# Designing a nanobody against Protein C10

The target is Protein C10, from Neoptera.

Target sequence: MTGLPIFTPEIAKAVLTDILTALNTPENTQKLTEAKENSGNEMLKMMQFVFPIVVQIEMDVIKNYGFSESREGTVQFVKLLRTLEREDPEVAQLHSQVRSYFLPPVLNSHINCSTEASL

Starting nanobody, numbered sequentially rather than by an antibody scheme: EVQLVESGGGLVEAGGSLRLSCVASGLEVDDTNMAWFRQVPGQEREFVSHIWSLVDFTYYADSVKGRFTISRDNAKNAMYLQMNELKPDDTAVYYCAANEDLTKNLDDEEDVEFWGQGTQVTVSS

Here is the predicted structure of the unmutated complex.
Amino acid sequence: MTGLPIFTPEIAKAVLTDILTALNTPENTQKLTEAKENSGNEMLKMMQFVFPIVVQIEMDVIKNYGFSESREGTVQFVKLLRTLEREDPEVAQLHSQVRSYFLPPVLNSHINCSTEASL
Amino acid sequence: EVQLVESGGGLVEAGGSLRLSCVASGLEVDDTNMAWFRQVPGQEREFVSHIWSLVDFTYYADSVKGRFTISRDNAKNAMYLQMNELKPDDTAVYYCAANEDLTKNLDDEEDVEFWGQGTQVTVSS
């Protein structure tokens, strides 16, 4: 029981908004811009350089909502979020905004979960 | 103790299909970054495909893109590689690979934490 956060759509939107706010701080914007430049237009390099920064920011934010700052806590958060996305289009939209930091918008294709990094 | 066990390899004619399975114990496939590699004896291991835990996202080496599909089944704690339109150049030992660090990409064998024993795929002309 202890360590299992209450996770409503309203809390999910608050968490995602805090993640987006953290992504947009001057410090993190600088880190993400440098990582994106180092990745060029290659998808695998986006996952190599940009994605880990986003994951670390997520871990830093979710600890304030009762998730452990760990692999288990992060996985728990994502699983709960996936469930809520099915019920709430606003949660889904906010989560898509977070993913857009490392998924190229040009393909805009998550159907097969495969993208060309050259775009 | 983490174990990854591949199966589904075999002999197939060019143009044919095979489905490889990687069944895990000691870790949850759905919660883990996982990948397929392959190796021809005397050559370095070659990255084939990657599936990420935290995002519903997959990636393929250029040589297999469009022909191979990586997937997972949480109920069976398994990862799969569906291989279609097989070519003689696809002949190799195929390895399941994993890392529990969610920030690691498995496109580089040096970042692989756990390996399976491998399953042989042989594609005849």

All structures and binding effects here are predicted by computation, not measured in a laboratory.

## 1. T32V

The T32V variant is predicted to bind about as well as the starting design, which remains the running best. In CDR1, T32 only grazes target R71, and valine makes no lasting contact, while binder E100 settles against R71. Losing the hydroxyl seems to cost little here.

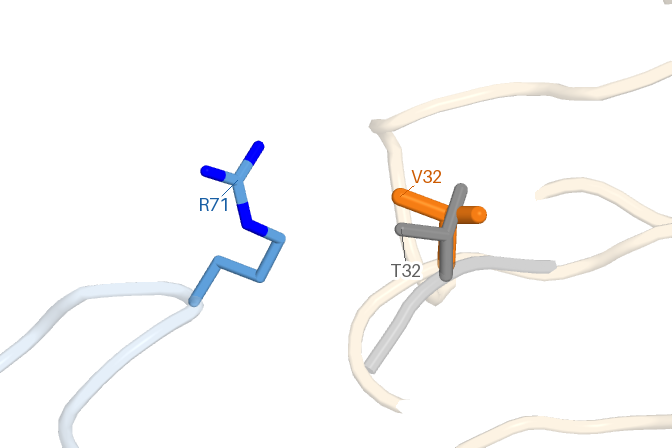
T32V beside target R71, with the old side chain gray, the new one orange and target residues blue. Throughout, dashed lines are the polar contacts of just the one model drawn; the text counts only contacts that most of the models share.

## 2. S53G and N105V

Introduced together, S53G and N105V improve predicted binding, and this candidate becomes the running best. In CDR2, position 53 loses its backbone hydrogen bond to target R82. In CDR3, valine gives up asparagine's hydrogen bonds to the target backbone at L44 and M47 but still rests against M47 and Q48.

The binder shifts: its D30 gains a salt bridge to target R82, and its L54 leaves target F51, V55 and T74. Valine may suit its largely nonpolar surroundings, but neither mutation can be credited alone.

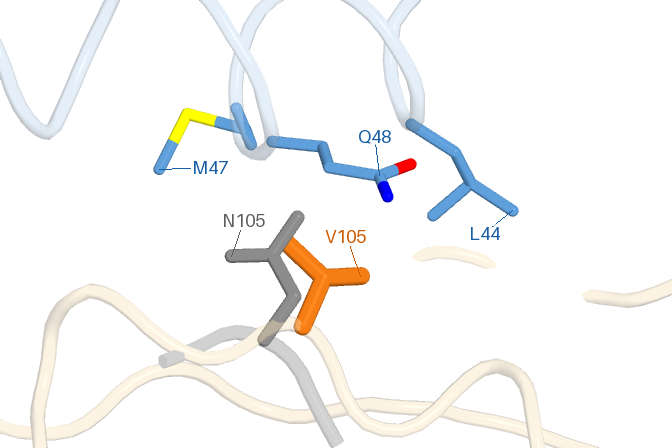
N105V with target L44, M47 and Q48.

## 3. D31W, T103M and V105I

Grafting D31W, T103M and V105I onto the running best greatly loosens its predicted grip. In CDR1, D31 forms salt bridges with target R71 and K79 and a backbone hydrogen bond to R71. Tryptophan loses these and lies across V75, V78, K79 and R82. In CDR3, M103 adds target V55 to its P52 contact, and I105 keeps valine's partners. The pose moves, perhaps to accommodate the added bulk, and all three mutations are dropped.

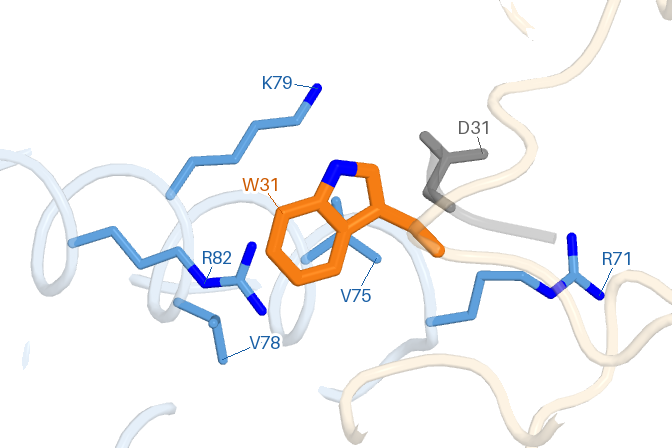
D31W with target R71, V75, V78, K79 and R82.

## 4. D30K and L102T

D30K with L102T versus the running best: a large predicted advantage to the running best. The variant cannot be placed reliably, so its contacts are unknown. In CDR1, D30 pairs with target K79 and R82, which would probably repel lysine. Threonine also shortens CDR3's L102, which brushes target F51 and V75. Either change could contribute.

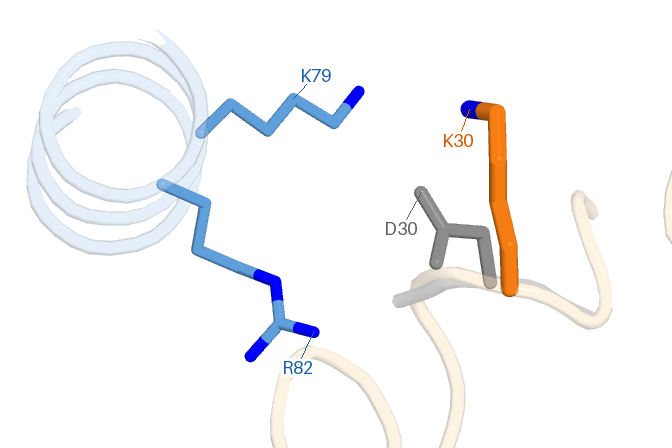
D30K with target K79 and R82.

## 5. F57K

The F57K variant is predicted to be a much weaker binder than the running best. In CDR2, F57 sits against target M43, M47 and L103, whereas lysine retains only L103. The binder shifts, and its W52 trades target L44 for F51. This single mutation suggests that the greasy patch needs a hydrophobic partner and accommodates a charge poorly.

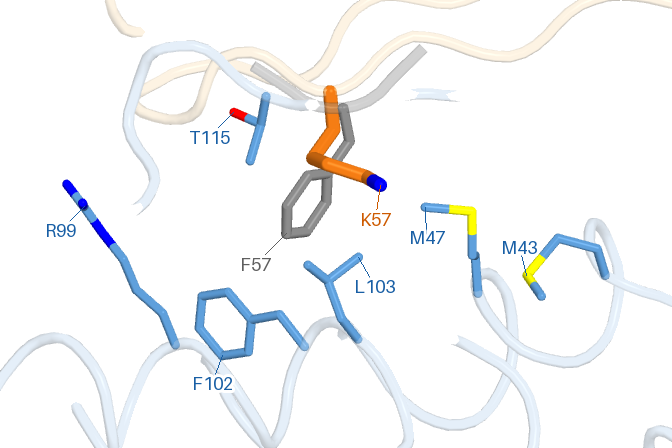
F57K with target M43, M47, R99, F102, L103 and T115.

## 6. D31W, L54F and E100W

When introduced together, D31W, L54F and E100W severely impair predicted binding. No dependable arrangement of the complex emerges. In the running best, D31 and CDR3's E100 both engage target R71, while CDR2's L54 touches target V75, V78 and K79. Aromatic rings at all three positions may crowd this helical surface, and they also remove negative charge near basic residues.

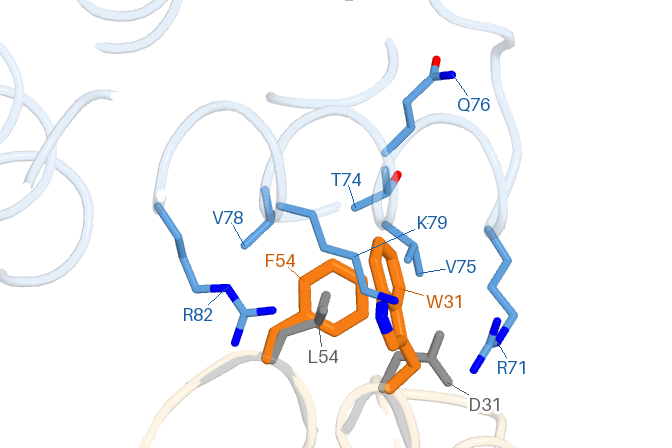
L54F and D31W laid onto the earlier design's pose, with target R71, T74, V75, Q76, V78, K79 and R82.

## 7. D30F

Grafting D30F onto the running best loosens its predicted grip. Phenylalanine replaces the salt bridges to target K79 and R82 with nonpolar contact along V75, V78, K79 and R82. The pose shifts, and binder D31 loses its own bridge to K79. The added surface apparently fails to repay the lost charge pairing, so D30 stays.

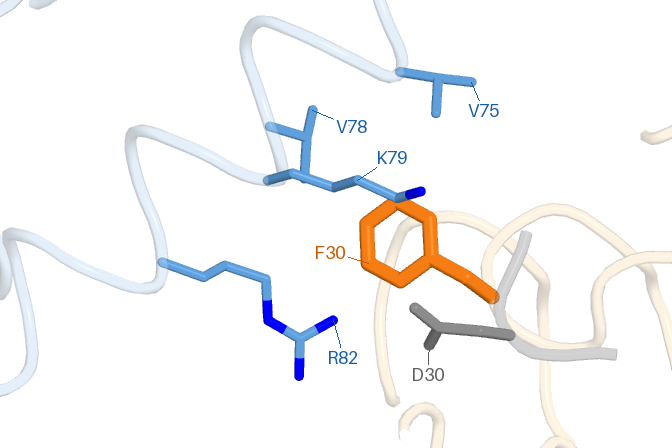
D30F with target V75, V78, K79 and R82.

## 8. T32P, L102S and D107W

T32P, L102S and D107W versus the running best: the prediction strongly favors the running best. The variant's position on the target is uncertain, leaving no contacts to explain the loss. Proline could constrain CDR1 near target R71, serine removes nonpolar surface at binder position 102, and tryptophan may be too large where CDR3's D107 meets target L44.

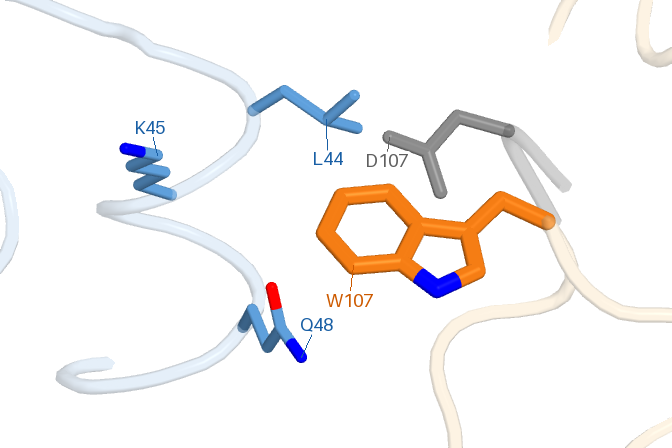
D107W with target L44, K45 and Q48.

## 9. D31T

The D31T variant is predicted to be a stronger binder and becomes the running best. Threonine gives up the salt bridges to target R71 and K79 but keeps the backbone hydrogen bond to R71 and the contact with V75.

Its neighbors adjust. Binder T32 now hydrogen-bonds to target R71, binder G53 gains a backbone hydrogen bond to target R82, and binder D30 exchanges its R82 salt bridge for another such bond. A small neutral residue may let the loops seat better, outweighing the lost charge pairs.

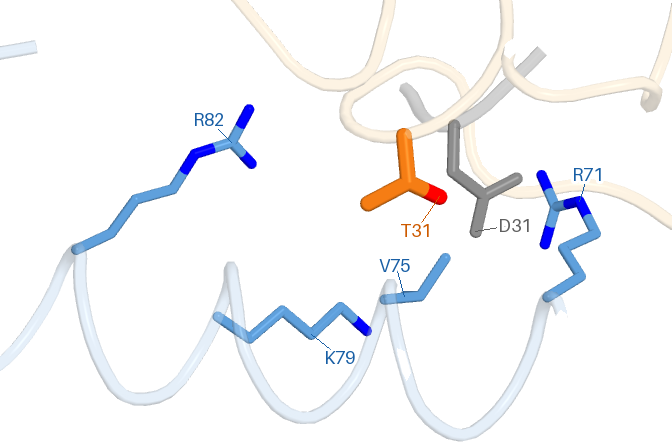
D31T with target R71, V75, K79 and R82.

## 10. D56L and Y59V

When introduced into CDR2, D56L and Y59V sharply impair predicted binding, and neither is kept. Position 56 moves from target L119 to E116, an acidic neighbor poorly matched to leucine. V59 touches target M43 and M47 as well as tyrosine's partner, L44. The binder repositions, however, with its W52 leaving target L44 and its L54 leaving F51 and T74. The new contacts seem to come at the expense of better ones.

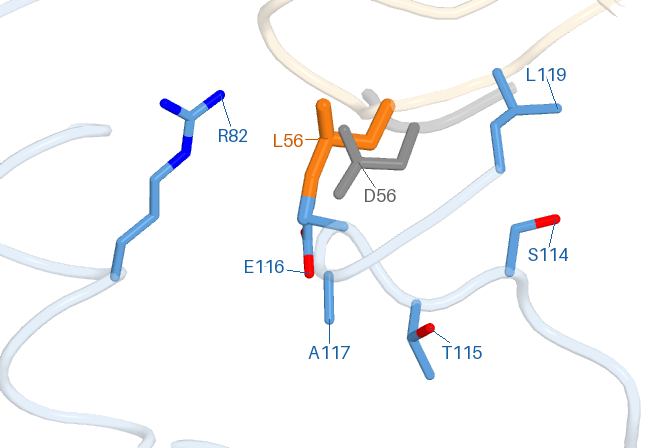
D56L with target R82, S114, T115, E116, A117 and L119.

## 11. L54F, L102F and T103S

Grafting on L54F, L102F and T103S greatly weakens the predicted grip. Binder F54 trades target V78 for V55, and binder F102 leaves target R71 and T74 for that same valine. S103, lacking threonine's methyl group, keeps target P52 but loses F51 and V55. The pose shifts, and the backbone hydrogen bonds from binder D30 and G53 to target R82 disappear. The two rings may be competing for limited space.

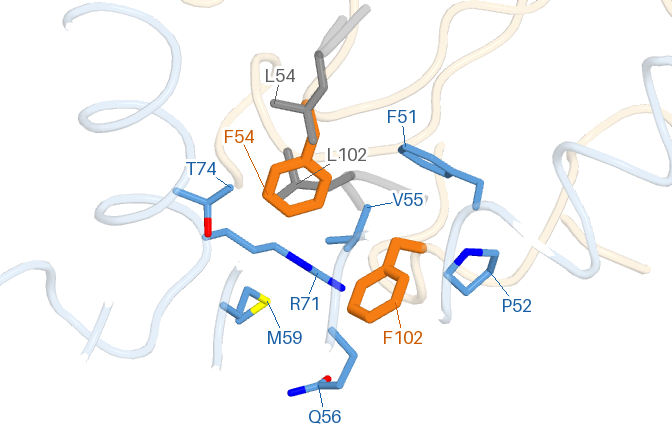
L54F and L102F with target F51, P52, V55, Q56, M59, R71 and T74.

## 12. F57L and L102I

F57L with L102I versus the running best: roughly a tie in predicted binding, so the running best stands. L57 preserves the contacts with target M43, M47 and L103. I102 keeps target R71 and T74 and adds V55, although binder L54 and T103 both lose target F51. Compared with F57K, this suggests that position 57 needs hydrophobic character more than a ring.

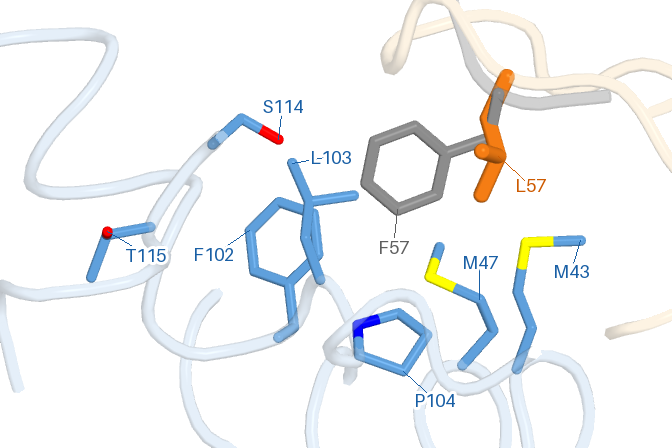
F57L with target M43, M47, F102, L103, P104, S114 and T115.

## 13. L54R

The L54R variant is predicted to bind far more weakly than the running best. Leucine nestles among target F51, T74 and V78. Arginine keeps V78 and reaches other target residues, touching F102, forming a salt bridge with E58 and hydrogen-bonding to H95 and, through backbone, R99. The binder moves, and CDR1 loses hydrogen bonds to target R71 and R82. The new polar links probably cannot offset putting a long, charged side chain in a nonpolar site.

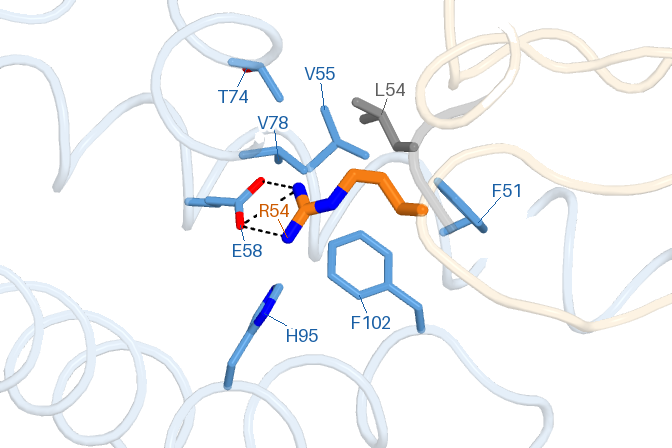
L54R with target F51, V55, E58, T74, V78, H95 and F102.

## 14. E100L, K104R and E110S

When introduced into CDR3, E100L, K104R and E110S improve predicted binding, giving a new running best. L100 keeps the backbone hydrogen bond to target R71, while positions 104 and 110 make no persistent target contact before or after. Elsewhere, binder T31 gains target K79 and binder L54 gains target V55. The mutated residues' contacts do not explain the gain, which might reflect loop shape or reduced negative charge.

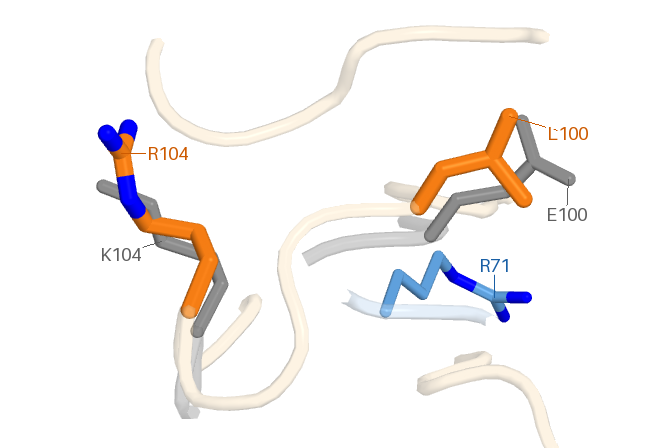
E100L and K104R with target R71.

## 15. L100Q, V105L and D107L

Grafting L100Q, V105L and D107L onto the running best loosens its predicted grip, so they are discarded. Q100 retains the backbone hydrogen bond to target R71. L105 keeps target M47 and Q48 but loses L44. L107 on the binder still touches target L44 but cannot make aspartate's side-chain hydrogen bond to Q48. These losses plausibly matter, though their separate effects are unknown.

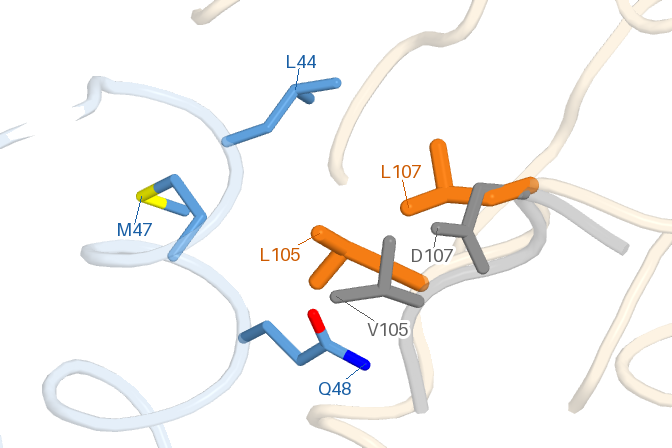
V105L and D107L with target L44, M47 and Q48.

## 16. L54Y

L54Y versus the running best: predicted advantage to the running best. Tyrosine keeps leucine's contacts with target F51, V55, T74 and V78 and adds a hydrogen bond to E58, while binder D107 loses its bond to target Q48. The local contacts offer no clear explanation. As with arginine, reaching E58 brings no net benefit, perhaps because the site fits a smaller, wholly nonpolar residue better.

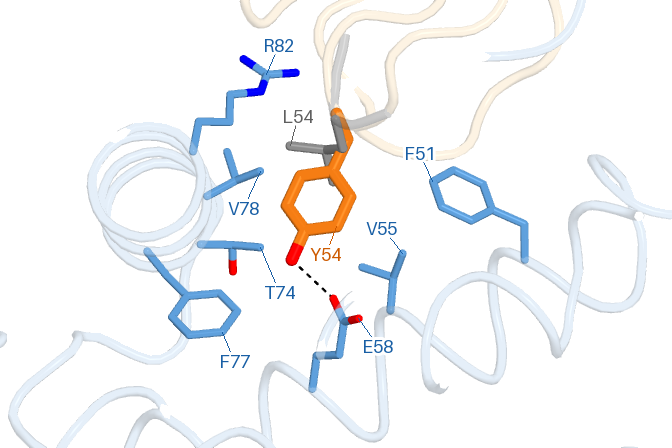
L54Y with target F51, V55, E58, T74, F77, V78 and R82.

## 17. W52M, F57H and T103R

The variant with W52M, F57H and T103R is predicted to be much weaker than the running best. In CDR2, M52 leaves target L44 and M47 for F51. H57 loses target M43, M47 and L107, touching only F102 and L103. In CDR3, R103 gains a hydrogen bond to target Q56 but loses F51. Uncovering the hydrophobic patch around M47 is a likely cost, though no mutation is isolated.

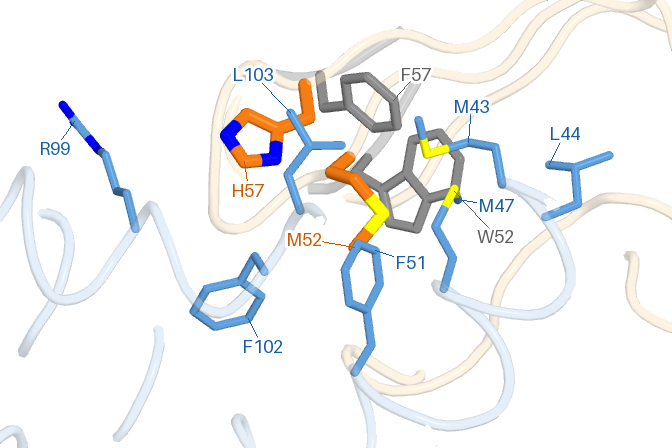
F57H and W52M with target M43, L44, M47, F51, R99, F102 and L103.

## The overall best design

Candidate 14 is the overall best, carrying D31T, S53G, E100L, K104R, N105V and E110S. It is predicted to bind far better than the starting nanobody, with a confidently modelled interface.

Final sequence: EVQLVESGGGLVEAGGSLRLSCVASGLEVDTTNMAWFRQVPGQEREFVSHIWGLVDFTYYADSVKGRFTISRDNAKNAMYLQMNELKPDDTAVYYCAANLDLTRVLDDESDVEFWGQGTQVTVSS

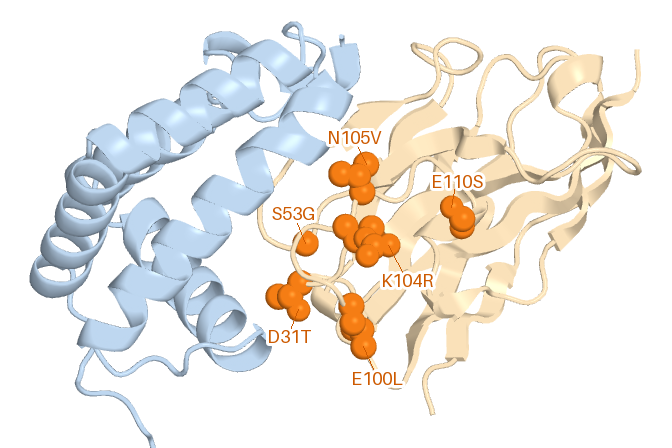
The final complex, with the target pale blue, the binder pale orange and side chains that differ from the start as orange spheres.

## What this target wants

The predictions favor nonpolar coverage of the target's helices, led by CDR2. Binder W52 and F57 cover the patch around target M43, L44 and M47, and leucine appears tolerable at 57. Binder L54 fits among target F51, V55, T74 and V78, outperforming every replacement tried, while binder V55 meets target F51 and F102.

In CDR3, the favored residues are modest in size: leucine or perhaps isoleucine at 102, threonine at 103 against target F51, P52 and V55, and valine at 105 against target L44, M47 and Q48. Binder D107 adds a hydrogen bond to Q48.

Along the target's basic stretch of R71, K79 and R82, the predictions favor aspartate at binder position 30 and threonine at 31. Backbone hydrogen bonds from binder positions 30, 31, 53 and 100 run along this edge, and binder E28 pairs with target K79.

The predictions argue against positive charge at 54 or 57, rings at 30 or 54 and, less certainly because they occur only in combinations, tryptophan at 31 and small polar residues at 102. Extra contacts are a poor bargain when they displace a well-seated binder.